Designing a nanobody against a Flavobacteriaceae DUF3828 protein

The target is a DUF3828 domain-containing protein from Flavobacteriaceae, possibly just one domain of it: MKRTLYFSLLMISLLVTYTSVAQEDFRNTELVNTVFNALKSQSEKEFLKILPTRNEVEYLIPMVKNAQTNENIPSVDTIISNFEIKAIENFKNISKRGNSFGVLWKDIILEKVSYKSNPDHNVPIERGSITMECSSNDKKFLIVLKKSYKIQDTWRVMDPIKFTLL

Its site combines a hydrophobic pocket, polar loops and a cluster of lysines. The starting nanobody, numbered sequentially rather than by an antibody scheme, is: EVQLVESGGGLVQPGGSLRLSCAASGFNFGGSTMSWVRQAPGKGLEWVADILGKSGKQYYVDSVKGRFTISRDNAKKSLYLQMNSLRAEDTAVYYCARQGGPFDYTDNDEHRGQGTLVTVSS

Predicted starting complex, target first:
């Protein structure tokens, strides 16, 4: 009995450790928390933290050049400026649409987070789609981070996030 | 301006085959990674296959591996999807899409033509 208990506990401990290493808990990631808190507080400044930093953009540029023959990769400054402009527009649009459908942003609840692989086969960087199921004022809705890249262990959003009523 | 026009959809019995085509214009087709995506009735968009512009390497969602083949003809600016051993769950509107680069800050999966309907039914 003691040896069987030890083997069972060891196998359970090993399985839990392996699961923790092999699969991220996206509900508690900095990215998901930042998006949720930005929406809840209606803060554009907080929302912009989900975008890649200058250093992360510089890290990606050689990988993108190797994958494509397209000679139209913009400068780092242009990439960053374009991302910021479009992210602000995206955030304002989501805020307006949520208000129109009766979402009370200060009262939103994060119900569920799921992850699905969504690879960019051109670059050796993990990309996935993260879905946040939220509720407010009896309305259920999704926030989808469709093209999220894991850049040097940090998840960044590199496309407009999507708002969908359920 | 980017234009993508899908064709070749139709009604087919389970186990049948169909070949989809996509005519592309308004961008550097040969340098672009191209995709097929589909939308089943009442469902969201599902990625089906990619073909890389540089290497020509092909990738598939698991549910279609061994049954579907993506291909391209850069001289004709055309993308194809050969679909064999079709199943009822393959019923969807199929769209071709140009993959945007990571720096485009856009969802090019939405930059699609009208789509072509594939119905797999007895």
């Amino acid at each position: 009995m003691k040896r069987t208990l030890y083997f069972s506990l060891l196998m359970i401990s090993l399985l839990v450790t392996y699961t923790s290493v092999a699969q991220e808990d996206f509900r508690n990631t900095e990215l998901v928390n930042t998006v949720f808190n930005a929406l809840k507080s209606q803060s554009e400044k907080e929302f912009l933290k989900i975008l890649p930093t200058r250093n992360e953009v510089e890290y990606l540029i050689p990988m993108v050049k190797n994958a494509q023959t397209n000679e139209n990769i913009p400068s780092v400054d242009t990439i960053i400026s374009n991302f910021e402009i479009k992210a602000i527009e995206n955030f304002k649009n989501i805020s307006k649409r949520g208000n129109s459908f009766g979402v009370l942003w200060k009262d939103i609840i994060l119900e569920k987070v799921s992850y699905k692989s969504n690879p960019d086969h051109n670059v050796p960087i993990e990309r996935g789609s993260i879905t946040m199921e939220c509720s407010s004022n009896d309305k259920k809705f999704l926030i989808v981070l469709k093209k999220s890249y894991k850049i040097q262990d940090t998840w960044r959003v590199m496309d407009p996030i999507k708002f969908t009523l359920l | 301006e980017v234009q993508l026009v899908e064709s070749g959809g139709g009604l087919v019995q389970p186990g049948g085959s169909l070949r989809l085509s996509c005519a592309a214009s308004g961008f550097n087709f040969g340098g672009s990674t191209m995709s097929w995506v589909r939308q089943a009735p009442g469902k969201g968009l599902e990625w089906v296959a990619d073909i890389l512009g540089k290497s020509g390497k092909q990738y598939y969602v698991d549910s279609v591996k061994g049954r579907f083949t993506i291909s391209r003809d850069n001289a004709k600016k055309s993308l194809y999807l050969q679909m064999n051993s079709l199943r009822a769950e393959d019923t969807a509107v199929y769209y071709c899409a140009r993959q945007g680069g990571p720096f485009d800050y856009t969802d090019n999966d939405e930059h699609r033509g009208q789509g072509t309907l594939v119905t797999v039914s007895s």

Initially, the binder's CDR3 sets Pro102, Phe103 and Tyr105 against the target's hydrophobic surface, while Asp107 and Asp109 reach for the lysines. Nothing here is measured in a lab: the structures are computed, and each effect is judged from the predicted interface. Every round modifies the best design so far, the incumbent.

In round 1, the Leu52His/Pro102Tyr variant's affinity is estimated to be lower than the incumbent's. Both new side chains make hydrogen bonds, Tyr102 to target Asp120, but binder Thr33 and Asp50 lose theirs to target Asn122 and His121. The new bonds may not repay that loss.

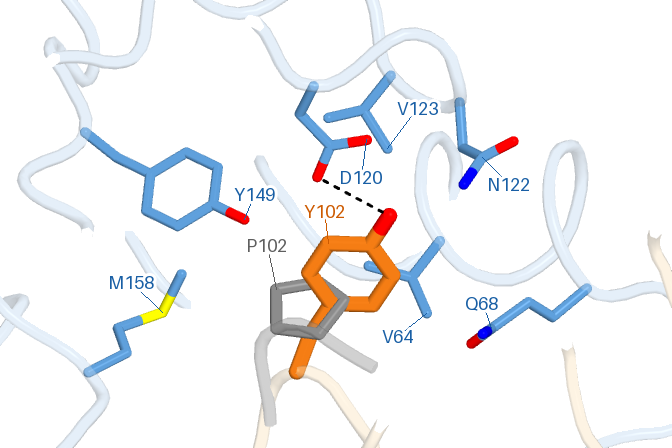
Pro102Tyr near target Val64, Asp120 and Tyr149, with the old side chain gray, the new one orange and target residues blue. Throughout, dashed lines are the polar contacts of just the one model drawn; the text follows the consensus of the predictions, so the two can differ.

In round 2, I'd call Thr106Tyr/Asn108Phe neutral for predicted binding. Position 106 hydrogen-bonds to target Lys147 before and after, and Phe108 only grazes target Lys146. The rings seem to find little to bury themselves against.

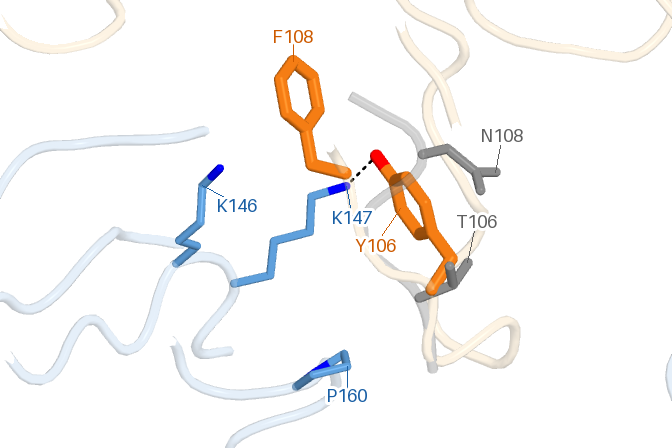
Thr106Tyr and Asn108Phe beside target Lys146, Lys147 and Pro160.

Here's the takeaway for round 3, Pro102Leu/Asn108Asp: predicted binding improves. Leucine keeps proline's contacts with target Val64 and Tyr149 and also reaches Leu60 and Met158. Asp108 turns a glancing contact with target Lys147 into a salt bridge. Fuller packing and charge pairing could both contribute, and both swaps carry forward.

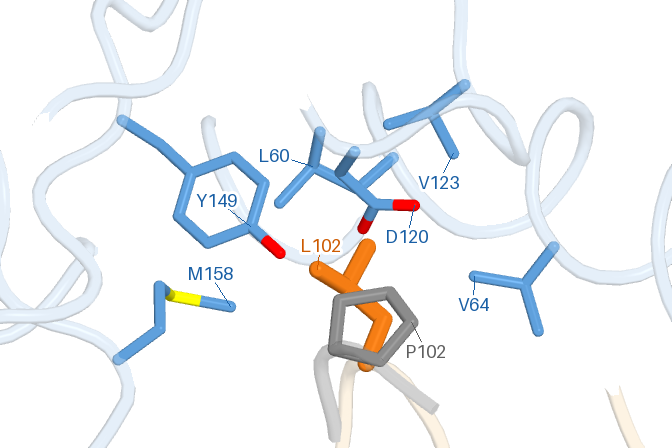
Pro102Leu among target Leu60, Val64, Tyr149 and Met158.

The computed binding outcome for round 4, Tyr105Phe/Thr106Ser, is a wash against the incumbent. Hydrogen bonds to target Asp159 and Lys147 disappear, but the ring keeps all its packing partners, suggesting that it matters more than the hydroxyl.

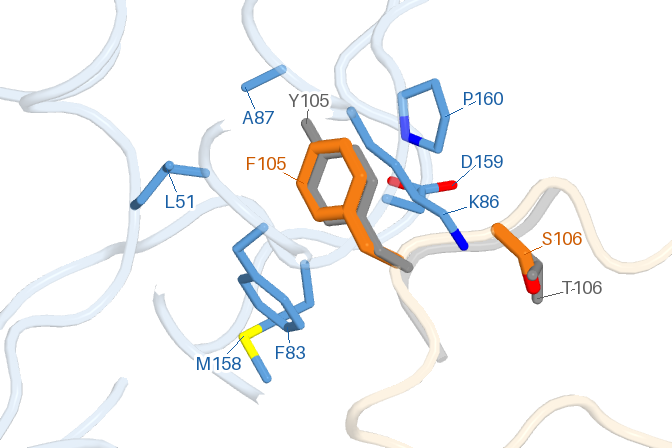
Tyr105Phe and Thr106Ser near target Phe83, Asp159 and Pro160.

For round 5's Gly53Pro/Lys57Gln variant, predicted affinity rises. In CDR2, proline rests against target Gln68 and Thr69, where glycine had no lasting contact, and the backbones of binder Gly31 and Lys54 gain bonds to target Asn70 and Gln68. Position 57 stays off the interface. Proline may steady the loop, though it isn't tested alone. Both swaps are kept.

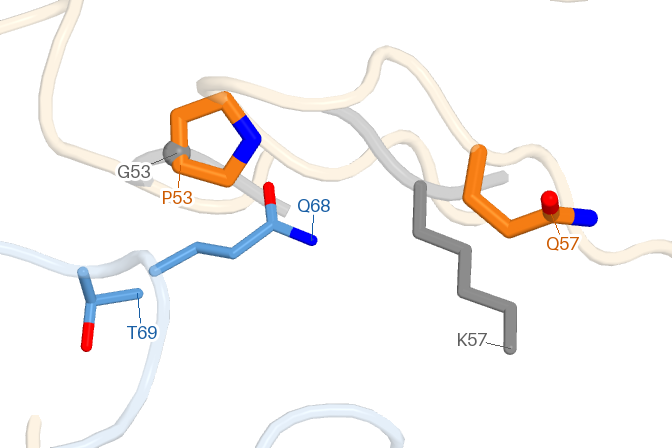
Gly53Pro and Lys57Gln with target Gln68 and Thr69.

In round 6, the Asn28Thr/Gly56Asp variant's affinity is estimated to be close to the incumbent's. Asp56 gains a hydrogen bond to target Gln68 while binder Lys54 and Ser55 lose bonds to it, apparently an even trade. Position 28, in CDR1, still just brushes target Asn70.

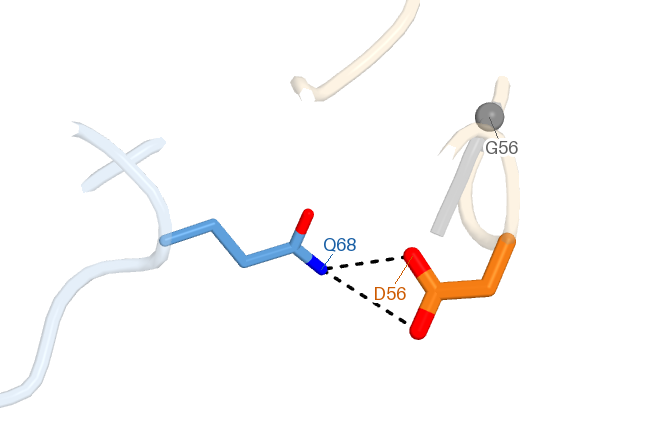
Gly56Asp beside target Gln68.

In round 7, I'd call Gly31Tyr/Tyr105Phe a loser for predicted binding. Tyr31 leans on target Asn70 but gives up glycine's backbone bond to it. Since Phe105 packs as tyrosine did and was tolerated in round 4, I suspect position 31.

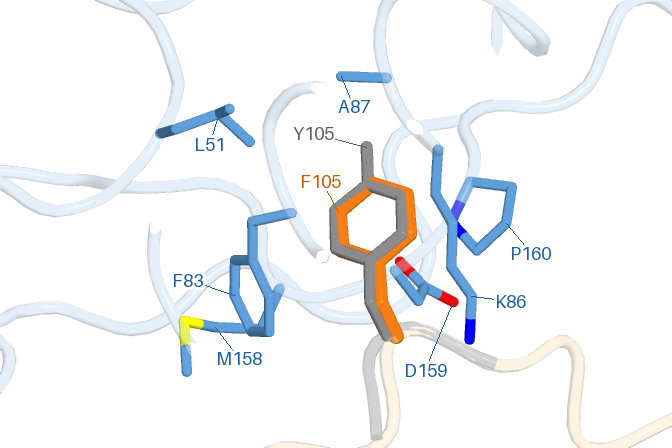
Tyr105Phe among target Leu51, Phe83, Met158 and Pro160.

The takeaway for round 8, Gly101Ala/Asp109Asn, is that modelled binding deteriorates. Alanine fits more closely against target Glu71, while Asn109 exchanges a salt bridge to target Lys162 for a hydrogen bond to Lys146. Removing a negative charge beside these lysines is a plausible cost.

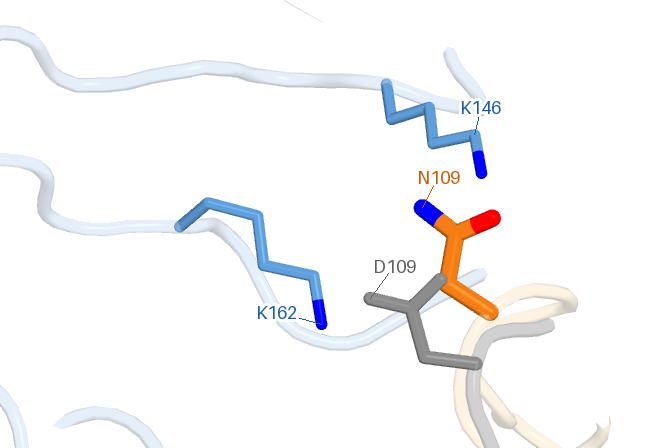
Asp109Asn with target Lys146 and Lys162.

The predicted binding outcome for round 9, Lys54Asn/Gly101His, is a loss. Histidine reaches target Val64 and Ile73, and Asn54 bonds to target Asn66, Ala67 and Thr69 instead of Gln68. Binder Gly31, Leu52 and Pro53 also lose contacts along that loop, so the rearranged fit may be poorer.

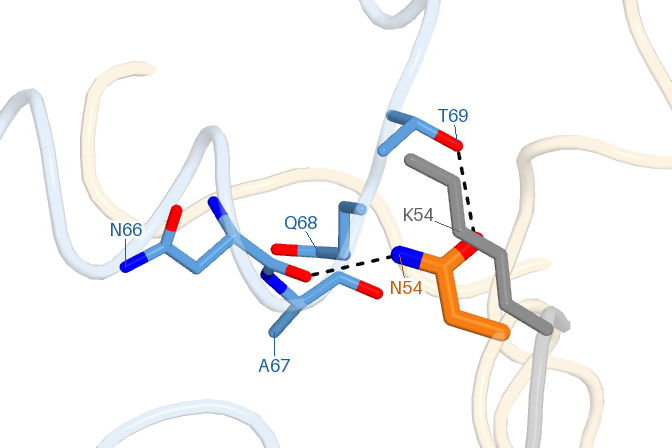
Lys54Asn near target Asn66 through Thr69, with the old binder overlaid on the new pose.

For round 10's Ser55Gly/Gly100Pro variant, computed affinity stays level. Serine's hydrogen bonds to target Gln68 vanish, and Pro100 merely skims target Lys147. The contacts don't show what offsets the lost bonds.

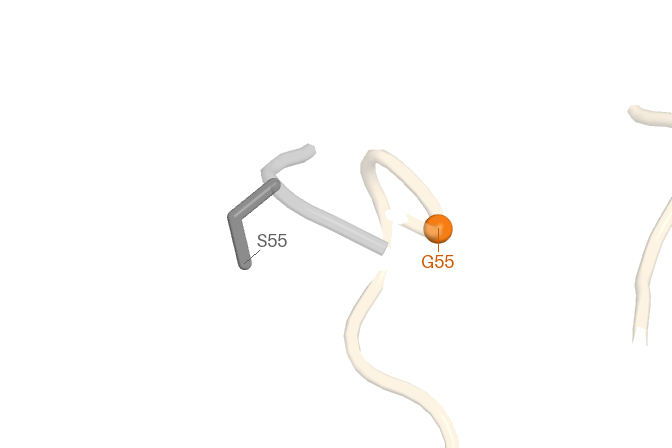
Ser55Gly, with the old binder overlaid on the new pose and no target residue near enough to draw.

In round 11, the Phe103Tyr/Asp104Tyr variant's affinity is estimated to be far below the incumbent's. Tyr103 bonds to the target backbone at Val57 and Ile61 but loses contact with Leu60. Tyr104 removes a charge near target Glu71 and reaches Asn72 and Pro74. Meanwhile, CDR2 packing loosens. A hydroxyl may suit the greasy pocket poorly, but either swap could be responsible.

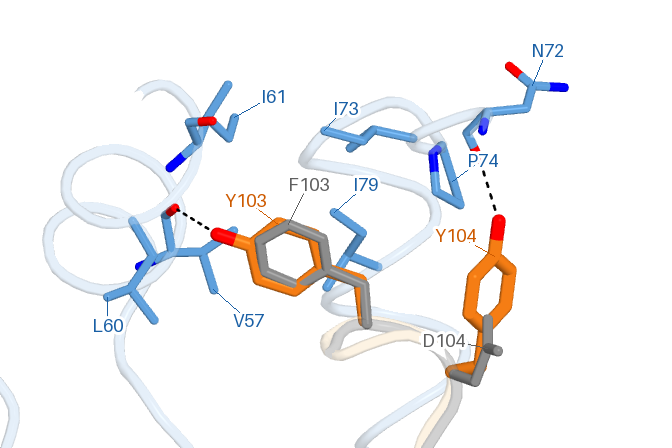
Phe103Tyr and Asp104Tyr near target Val57, Ile61, Asn72 and Pro74.

In round 12, I'd call Ser55Thr/Tyr59Arg a heavy loser for predicted binding. Thr55 drops serine's bonds to target Gln68. Arg59 adds bonds to target His121 and Asn122, but binder Asp50 and Thr33 lose theirs, as in round 1. Arginine may be competing with an established network.

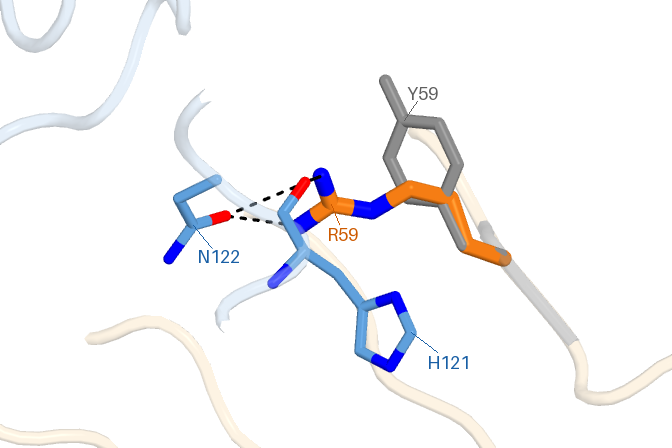
Tyr59Arg beside target His121 and Asn122, with the old binder overlaid on the new pose.

Here's the takeaway for round 13, Pro53Ser/Leu102Phe: predicted binding deteriorates sharply. Phenylalanine retains leucine's contacts and adds target Val123, but serine hardly meets target Gln68 and Thr69, and neighboring CDR2 hydrogen bonds break. Lost rigidity at 53 or extra bulk at 102 could explain it.

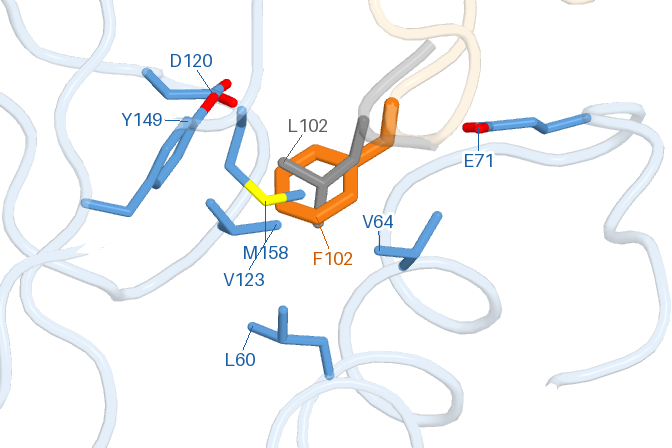
Leu102Phe among target Leu60, Val64, Val123 and Tyr149.

The computed binding outcome for round 14, Asn28Thr/Gly100Pro, is a gain, and both swaps join the incumbent. Thr28 and Pro100 only graze target Asn70 and Lys147, so the contacts don't explain it. Proline might preorganize CDR3. Each swap appeared earlier in a neutral pair, where lost bonds to target Gln68 may have masked a benefit.

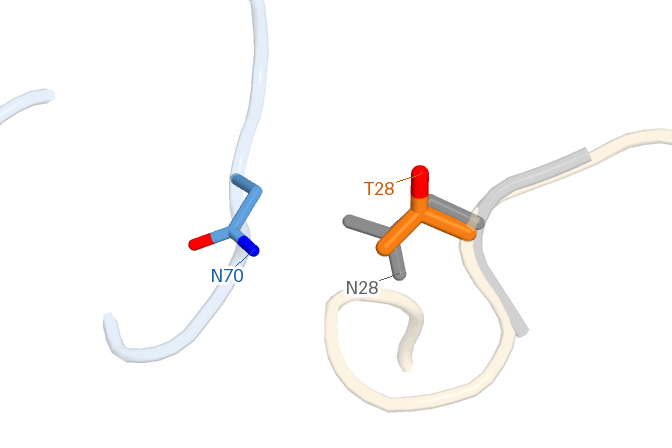
Asn28Thr near target Asn70.

For round 15's Lys54Thr/Thr106Arg variant, predicted affinity falls steeply. Thr54 loses lysine's packing and hydrogen bonds with target Gln68, while Arg106 brings a positive charge close to target Lys86. Both the looser loop contact and repulsion could hurt.

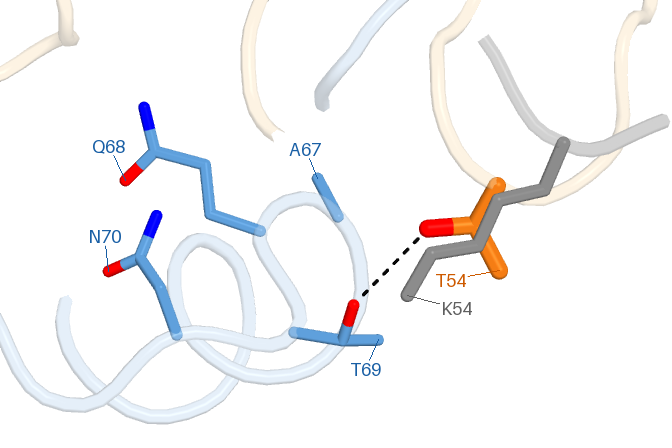
Lys54Thr near target Ala67 through Asn70.

In round 16, the Gly56Ser/Asp104Tyr variant's affinity is estimated to be much lower than the incumbent's. Ser56 finds no stable partner. Tyr104 again reaches target Asn72 and Pro74, while binder contacts with target Gln68 and Asn70 are lost. Two large drops now share Asp104Tyr, which implicates it without isolating it.

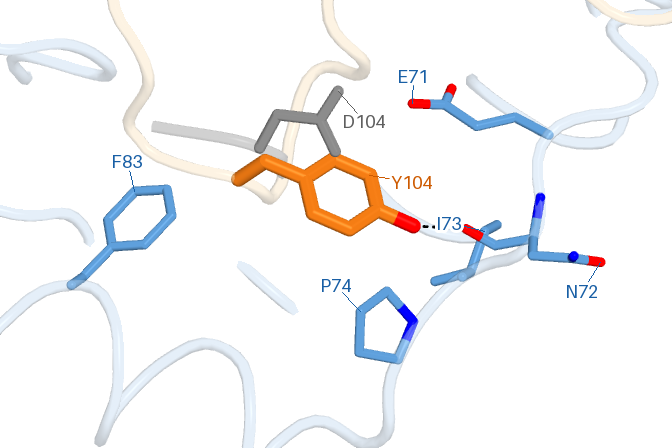
Asp104Tyr near target Glu71, Asn72 and Pro74.

In round 17, I'd call Phe103Val/Asp108Tyr a big loser for modelled binding. Valine touches target Phe83 but no longer reaches Leu60, Ile61, Ile73 or Met158, probably leaving the pocket underfilled. Tyr108 replaces salt bridges to target Lys146 and Lys147 with simple packing against Lys147.

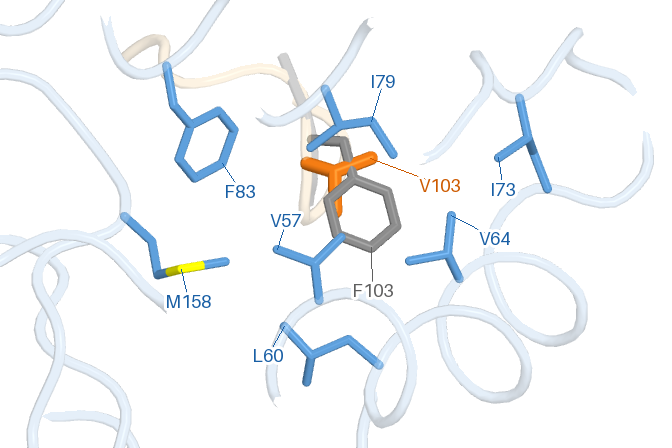
Phe103Val among target Leu60, Val64, Ile79 and Phe83.

The best design comes from round 14 and is predicted to bind far better than the start. It carries Asn28Thr, Gly53Pro, Lys57Gln, Gly100Pro, Pro102Leu and Asn108Asp: EVQLVESGGGLVQPGGSLRLSCAASGFTFGGSTMSWVRQAPGKGLEWVADILPKSGQQYYVDSVKGRFTISRDNAKKSLYLQMNSLRAEDTAVYYCARQPGLFDYTDDDEHRGQGTLVTVSS

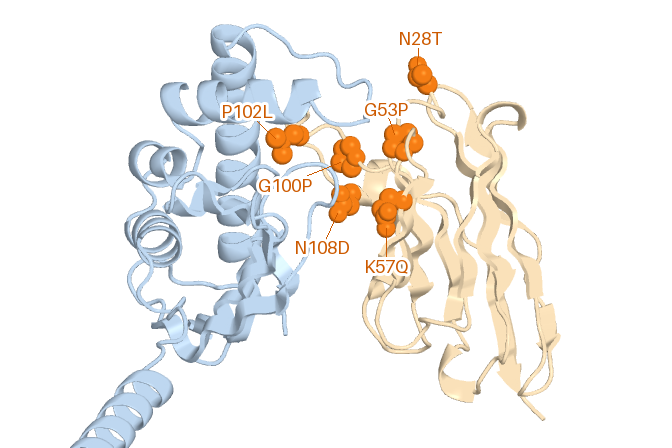
The final complex, with the target pale blue, the binder pale orange and side chains that differ from the start as orange spheres.

Against this target, the predictions favor a hydrophobic center in the binder's CDR3: leucine at 102, phenylalanine at 103 and an aromatic ring at 105. Beside it, they favor aspartates at 107, 108 and 109 facing target Lys146, Lys147 and Lys162. Binder Gly31 and Leu52 through Ser55, with proline at 53, hold the target loop from Gln68 to Asn70, while binder Thr33, Trp47, Asp50 and Tyr59 meet target His121 and Asn122. The binder's Thr28 and Pro100 are favored together despite little direct contact.

Because the swaps come in pairs, individual blame is tentative. Still, the predictions argue against shrinking or adding a hydroxyl to binder Phe103, placing tyrosine at 31 or 104, introducing arginine at 59 or 106, replacing Lys54, or removing the acids near the lysines. Above all, they disfavor new contacts that come at the expense of the existing hold on the target's two polar loops.